Scientist: The target is a DUF6950 domain-containing protein: MLDRRDAAQAAIDRFKDQPMVFGKNDCARMVAFVLRKRGHRPQLGKAGTYSNALGAQRALKRSGYESLADALDALGLQRIAPAAALPADIIMVPGEGSFGGALQVAVGNGRTLGYHQDLEGAEILMPIEFVAAWRT

The starting design is a 78-residue minibinder: SLEVLKLTEEELEKMSAEELMDFLIEMAEEVEKYKDSDEFFQKAFQIVAIFAKKDKSPESQRFAFYLSFFFSLNYDSN

Predicted structure:
């Protein structure tokens, strides 16, 4: 398990400036990477539980944010106020495009590592609007 | 063993988005059995990438992203 500053730096080293590619370099891979550096072990359920989540995702037109938030809650991560985020914490931001930028990693001083549709890869961002945050 | 693990990238690229979706759902249901297999997860990520390239609809992009998230959370837990 890395401390928060080292985990955030590891995420920057691995993902910053790397092109976004689904299944290789995306915000899902980034968040999972940070969780493991912080010593978490994913326990998203067996196929049945996961199938229900997939069904809900496909049936909901309204928001995929609920499915991502449910998954993070199911891992046992504590919700926090976004303003209380520390390095390596997970932040959800609003977005109108794909889910590619919805989850970001706090890197300190109000900055995050995140994807954005107008950028080639993960970059250091300073978001001003937040949906949720989780303590890693 | 899953037959999808034997398919090459070239073979997968010729498949329909629906067939790729079916493979991904099957793999997601089998994840616990293959949790220690790098080959399994690399194939899953490869298929997600090909699927997302084939079907640009918002629904399919959300599906692809959610599966990338699911596999990412289960990969490297070894």
């Amino acid at each position: 398990m890395l401390d928060r500053r080292d985990a955030a730096q590891a995420a920057i080293d691995r993902f910053k400036d790397q092109p976004m590619v689904f299944g290789k370099n995306d915000c899902a891979r980034m968040v999972a990477f940070v969780l493991r550096k912080r010593g978490h072990r994913p326990q998203l359920g067996k196929a049945g539980t996961y199938s229900n989540a997939l069904g809900a995702q496909r049936a909901l037109k309204r928001s995929g944010y609920e499915s991502l938030a449910d998954a993070l809650d199911a891992l046992g991560l504590q919700r926090i106020a976004p303003a209380a985020a520390l390095p390596a914490d997970i932040i959800m931001v609003p977005g109108e495009g794909s889910f590619g930028g919805a989850l970001q990693v706090a890197v300190g001083n109000g900055r995050t590592l995140g994807y954005h549709q107008d950028l080639e890869g993960a970059e250091i961002l300073m978001p001003i609007e937040f949906v949720a945050a989780w303590r890693t | 063993s899953l037959e999808v693990l034997k398919l090459t990238e070239e073979e997968l690229e010729k498949m329909s988005a629906e067939e790729l979706m079916d493979f991904l759902i099957e793999m997601a249901e089998e994840v616990e059995k293959y949790k220690d297999s790098d080959e399994f997860f690399q194939k899953a990520f490869q298929i997600v990438a090909i699927f997302a390239k084939k079907d640009k609809s918002p629904e399919s992009q959300r599906f692809a992203f959610y599966l990338s998230f699911f596999f990412s959370l289960n990969y490297d837990s070894n």

What is the site like?

Colleague: The target's helices offer nonpolar residues such as Ala28, Leu35, Leu60 and Leu68, alongside Arg29 and Arg36. Its loops contribute Phe22, Gly23, Asp26 and Pro42. Every structure and effect on binding here comes from computation, not experiment. Each variant is compared with the best design so far, the template.

Scientist: Is changing the binder's alanine 52 to glycine expected to raise or lower affinity?

Colleague: It is expected to do neither, so the template stays. The mutation removes a methyl group from helix 3, but neither design docks convincingly, leaving no contacts to compare.

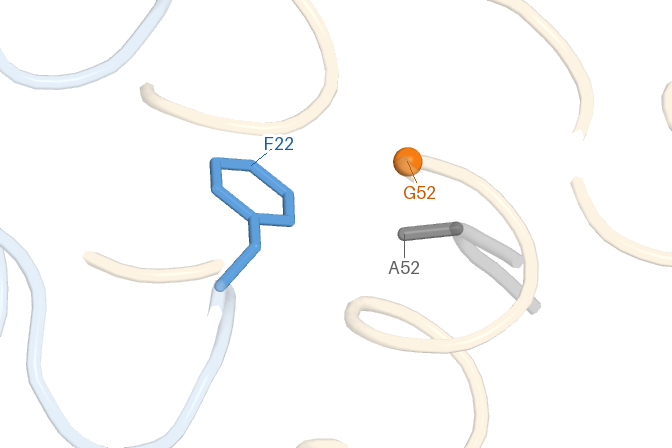
Alanine 52 to glycine near target Phe22, with the old side chain gray, the new one orange and target residues blue. The close-ups each come from a single predicted structure, whose polar contacts are dashed; the discussion ignores those that don't recur across predictions.

Scientist: Do lysine 35 to glutamate and phenylalanine 65 to leucine together weaken or strengthen binding?

Colleague: They greatly strengthen predicted binding, and both enter the template. The binder now adopts a definite pose. Its loop residue Glu35 forms a salt bridge with target Lys46, while Leu65, in helix 4, nestles against target Phe22, Asp26, Cys27, Ala28 and Gly100. Because they arrive together, neither mutation can take sole credit.

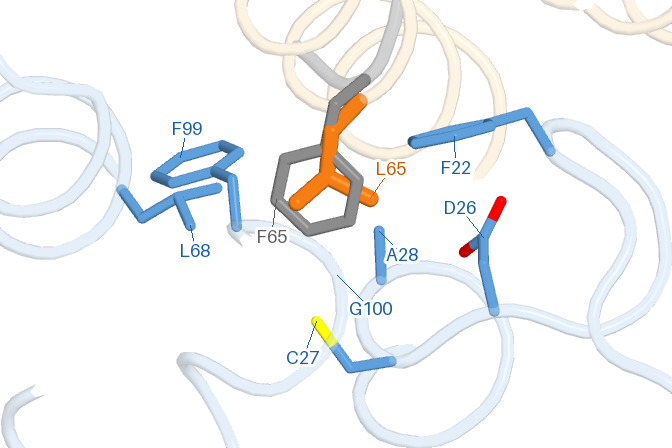
Phenylalanine 65 to leucine, with target Phe22, Asp26, Cys27, Ala28 and Gly100.

Scientist: Were the binder to carry alanine 52 to methionine and phenylalanine 69 to arginine, how would it fare?

Colleague: Likely far worse than the template. There, Ala52 touches target Phe22, and Phe69 in helix 4 sits among target Ala28, Val31, Leu68, Ala71 and Leu72. The variant has no reliable placement. Burying a charge could be responsible, as could crowding by methionine.

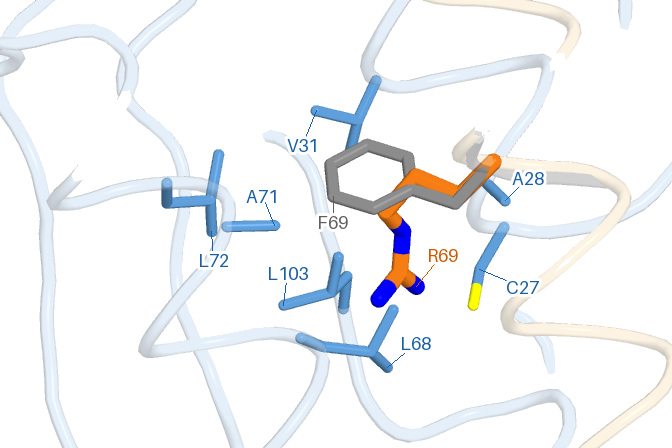
Phenylalanine 69 to arginine, laid onto the earlier pose, with target Ala28, Val31, Leu68 and Leu72.

Scientist: Is the asparagine 74 to tryptophan variant worth pursuing?

Colleague: No, it is predicted to bind worse. Asn74, in helix 4, only grazes target Arg36, Pro42, Gln43 and Leu44. Tryptophan rests on that proline, but the binder loses Glu35's salt bridge, Ser72's backbone hydrogen bond to target Arg36 and Leu73's contact with target Leu44. Some packing appears elsewhere, yet the large ring seems to disturb more than it adds.

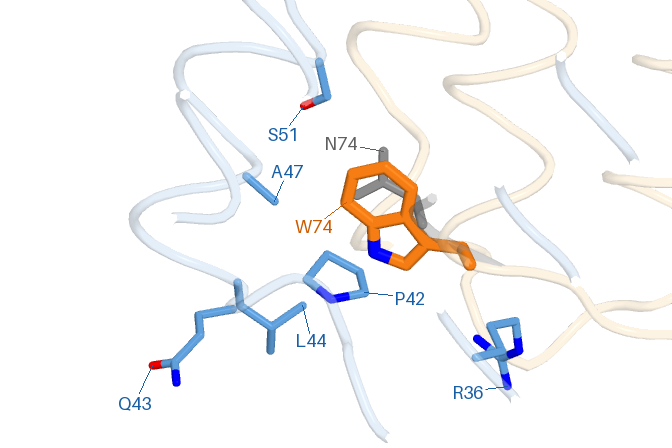
Asparagine 74 to tryptophan, with target Arg36, Pro42, Gln43 and Leu44.

Scientist: Should asparagine 74 to valine enhance or reduce affinity?

Colleague: It is expected to reduce it. Valine meets target Leu44, but Glu35's salt bridge disappears, along with the backbone hydrogen bond from binder Tyr75 to target Arg36. Both nonpolar replacements seem to buy local packing at the cost of polar contacts, and Asn74 stays.

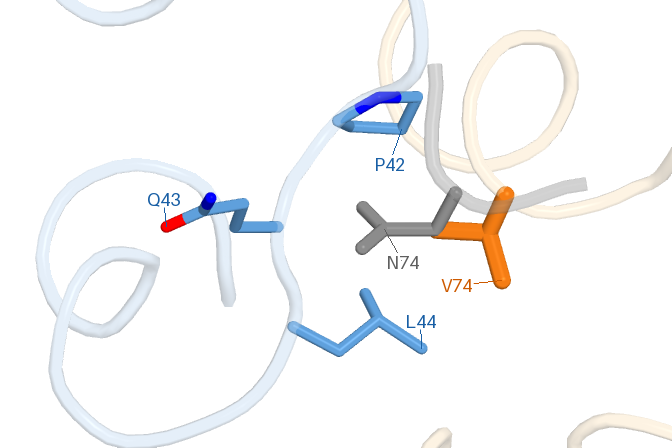
Asparagine 74 to valine, with target Pro42, Gln43 and Leu44.

Scientist: Does phenylalanine 69 to isoleucine weaken or strengthen binding?

Colleague: It sharply weakens modelled binding, and the binder no longer settles into a clear pose. Being hydrophobic is apparently insufficient here. The shorter, branched isoleucine probably cannot fill the space the ring occupies between target Val31, Leu68 and Leu72.

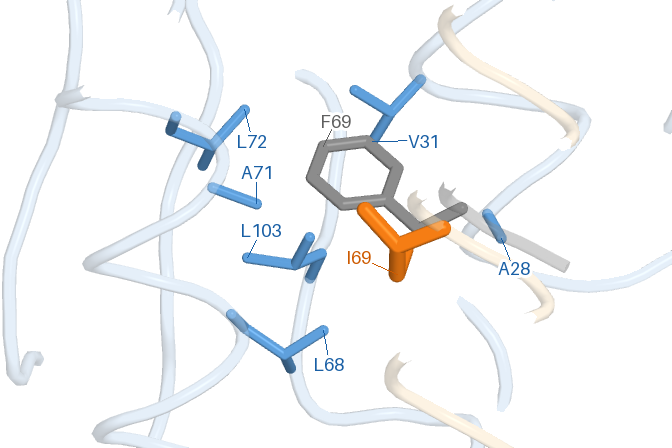
Phenylalanine 69 to isoleucine, with target Val31, Leu68, Ala71 and Leu72.

Scientist: How would phenylalanine 69 to tyrosine compare with the template?

Colleague: Likely worse. The ring retains target Ala28, Val31 and Leu68, but exchanges Ala71 and Leu72 for Cys27 and Leu103. Binder Gln61 loses target Phe22, binder Leu65 loses target Cys27, and Glu35's salt bridge goes. My inference is that a ring preserves docking, while the hydroxyl suits this nonpolar pocket poorly.

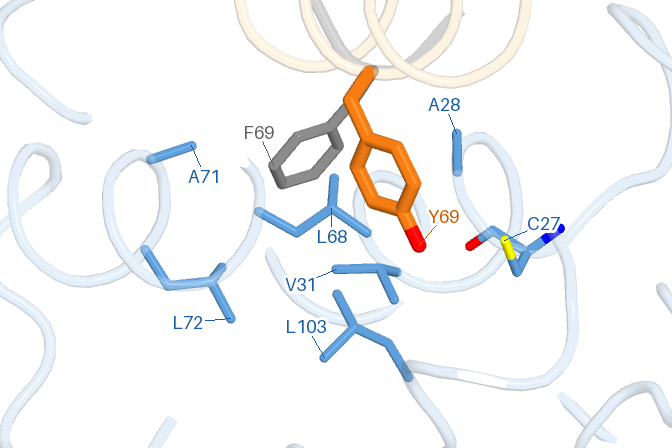
Phenylalanine 69 to tyrosine, with target Cys27, Ala28, Val31, Leu68 and Leu103.

Scientist: Is valine 48 to isoleucine worth taking forward?

Colleague: Yes, it is predicted to bind better and becomes the template. Valine, in helix 3, contacts target Phe22. Isoleucine's extra carbon also reaches target Gly23, plausibly fitting that loop more snugly. The gain comes despite losing Glu35's salt bridge, which suggests that pairing is dispensable.

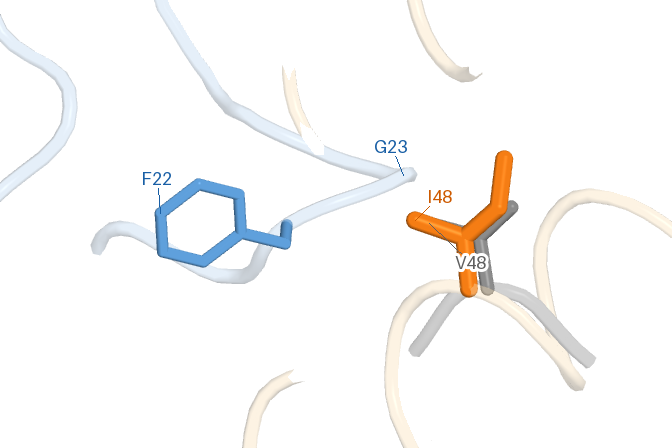
Valine 48 to isoleucine, with target Phe22 and Gly23.

Scientist: Is serine 72 to glycine expected to raise or lower affinity?

Colleague: It is expected to raise it, and the mutation is kept. Serine, in helix 4, hydrogen bonds to target Arg29 and has a backbone hydrogen bond to target Arg36. Glycine merely brushes those residues and target Ala32. However, binder Ser68 gains a hydrogen bond to the backbone of target Gly23, and binder Arg62 and Leu73 reach target Ser63 and Leu35, respectively. Some other packing is lost, but removing the side chain may let the helix seat better overall.

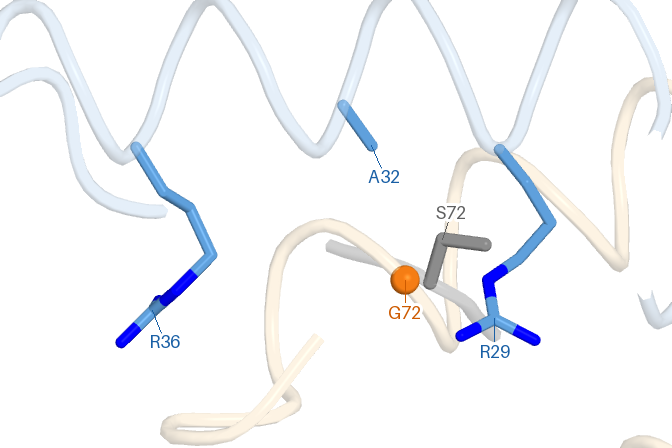
Serine 72 to glycine, with target Arg29, Ala32 and Arg36.

Scientist: Does leucine 65 to alanine loosen or tighten binding?

Colleague: It loosens it greatly in the prediction. In this template, leucine spans target Phe22, Asp26, Cys27, Ala28 and Tyr65. Alanine contacts only target Phe99, and neighboring binder Ala64 loses target Phe22. A methyl group presumably leaves too much of this space empty.

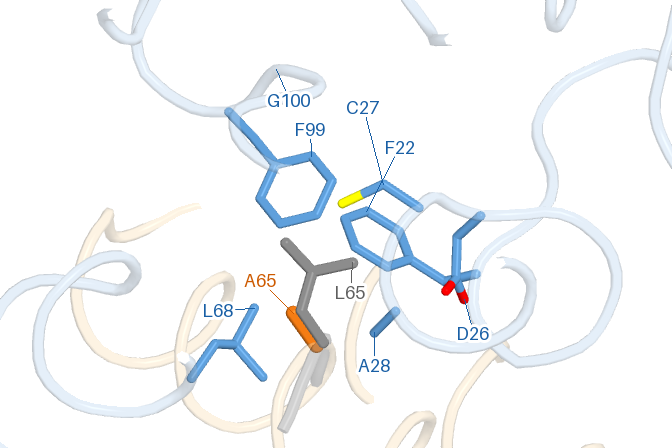
Leucine 65 to alanine, with target Phe22, Asp26, Cys27, Ala28 and Phe99.

Scientist: With leucine 73 to valine, how would the binder fare?

Colleague: Likely worse than the template. This helix 4 position keeps its backbone hydrogen bond to target Arg36 and its contact with target Pro42, but trades target Leu35 and Leu75 for Ala32 and Leu44. Binder Phe69 also loses target Ala32 and Leu35. Leucine's reach appears to matter more than the gains elsewhere, including Glu35's restored salt bridge.

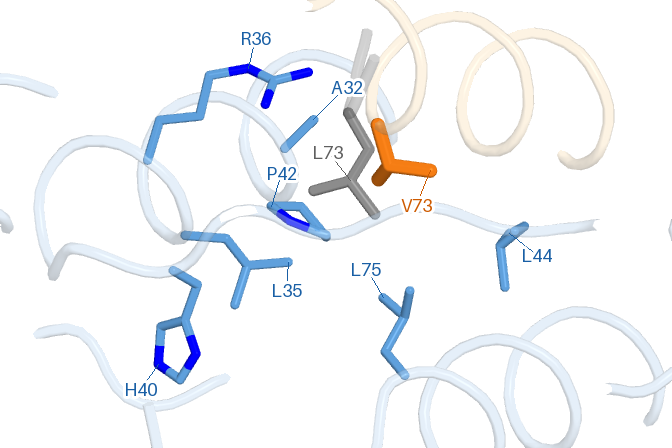
Leucine 73 to valine, with target Ala32, Leu35, Pro42, Leu44 and Leu75.

Scientist: Is the phenylalanine 51 to alanine variant worth pursuing?

Colleague: Not for binding, which is predicted to stay about the same, so the template stands. Neither side chain at this helix 3 position makes lasting contact with the target, which probably explains the tolerance. Binder Ala64 loses target Phe22 at little apparent cost.

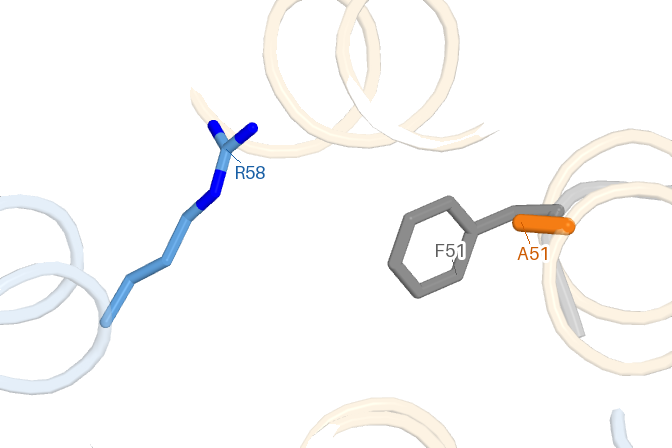
Phenylalanine 51 to alanine, with target Arg58.

Scientist: Should isoleucine 48 to leucine enhance or reduce affinity?

Colleague: A large reduction is expected. Isoleucine lies against target Phe22 and Gly23, whereas leucine only skims the glycine. Packing shifts elsewhere too, with binder Phe69 trading target Ala32 and Leu35 for Ala28. Valine and isoleucine both branch next to the backbone and both reach target Phe22, so shape seems to be the issue.

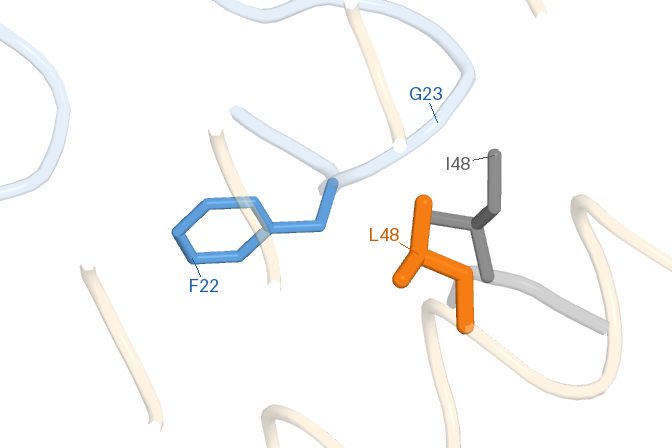
Isoleucine 48 to leucine, with target Phe22 and Gly23.

Scientist: Does phenylalanine 70 to leucine weaken or strengthen binding?

Colleague: It strengthens computed binding and joins the template. This helix 4 position switches from target Tyr50 to target Asn52, and the binder's own Ala28, in helix 2, now meets that asparagine too. The smaller side chain may let helix 2 approach more closely.

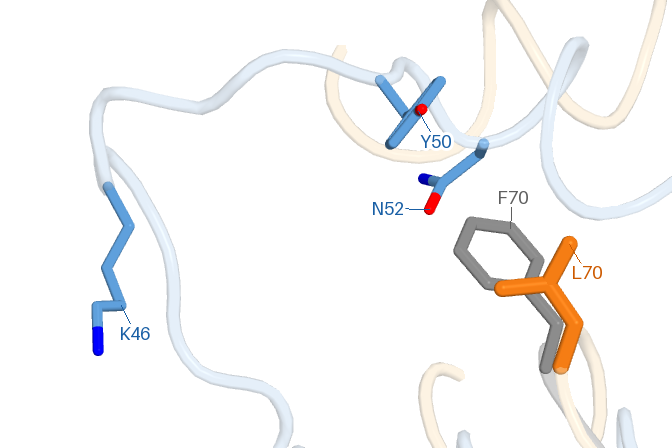
Phenylalanine 70 to leucine, with target Lys46, Tyr50 and Asn52.

Scientist: Were the binder to carry phenylalanine 63 to proline, how would it compare?

Colleague: Likely far worse. Phenylalanine covers target Ala56 and Leu60, while proline holds no consistent contact. Binder Met21 also loses target Leu60, and binder Arg62 loses its hydrogen bond to the backbone of target Gly64. Proline lacks a backbone amide hydrogen and may distort helix 4, an effect we cannot separate from losing the ring.

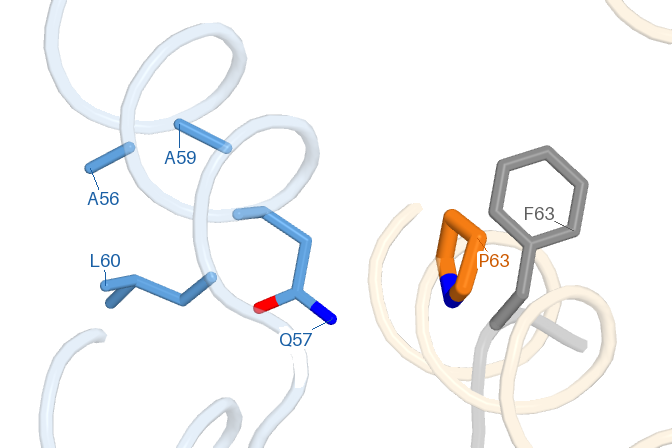
Phenylalanine 63 to proline, with target Ala56, Gln57, Ala59 and Leu60.

Scientist: Is a variant combining glutamate 59 to glutamine and serine 68 to alanine worth pursuing?

Colleague: No, it is predicted to bind far worse, with no dependable pose. Both positions lie in helix 4. Glu59 hardly reaches target Leu60, whereas Ser68 hydrogen bonds to target Asp26 and the Gly23 backbone and leans on target Arg29. Losing that hydroxyl is a plausible cause, but neither mutation is tested alone.

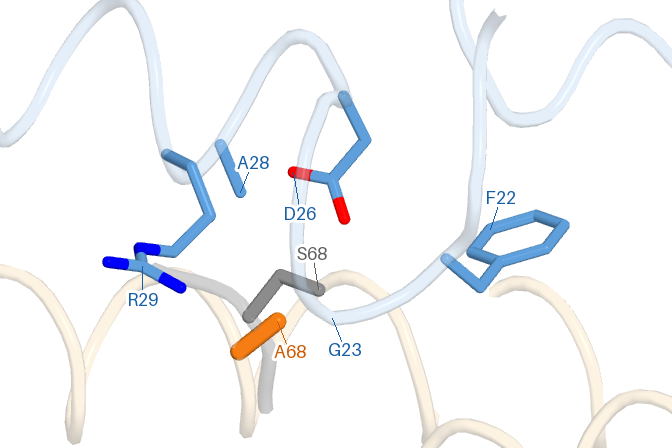
Serine 68 to alanine, with target Gly23, Asp26 and Arg29.

Scientist: Which design comes out best overall?

Colleague: The one carrying lysine 35 to glutamate, valine 48 to isoleucine, phenylalanine 65 to leucine, phenylalanine 70 to leucine and serine 72 to glycine. It has a confidently modelled interface and is predicted to bind far better than the start.

Its sequence is: SLEVLKLTEEELEKMSAEELMDFLIEMAEEVEKYEDSDEFFQKAFQIIAIFAKKDKSPESQRFALYLSFLFGLNYDSN

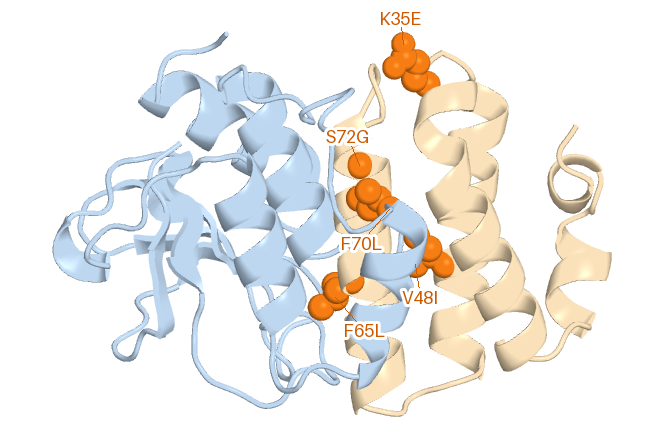
The final complex, with the target pale blue, the binder pale orange and side chains that differ from the start as orange spheres.

Scientist: So what does this target want from a binder?

Colleague: The predictions favor an interface carried by helix 4, with closely fitted nonpolar side chains. That means binder Leu65 against target Phe22 and Cys27, Phe69 in the pocket around target Leu68 and Leu72, Leu73 reaching target Leu35 and Leu75, and Phe63 over target Ala56 and Leu60. Binder Ile48 supports these from helix 3, against target Phe22 and Gly23. Less bulk is favored at binder positions 70 and 72, as leucine and glycine.

The best model also has polar anchors: binder Ser68 bonds to target Gly23 and Asp26, and binder Asp76 pairs with target Arg36, though their individual contributions are untested.

On the binder, the predictions argue against shortening Leu65 or Leu73, moving Ile48's branch point, replacing Phe69 even with isoleucine or tyrosine, putting tryptophan or valine at 74, or introducing proline at 63.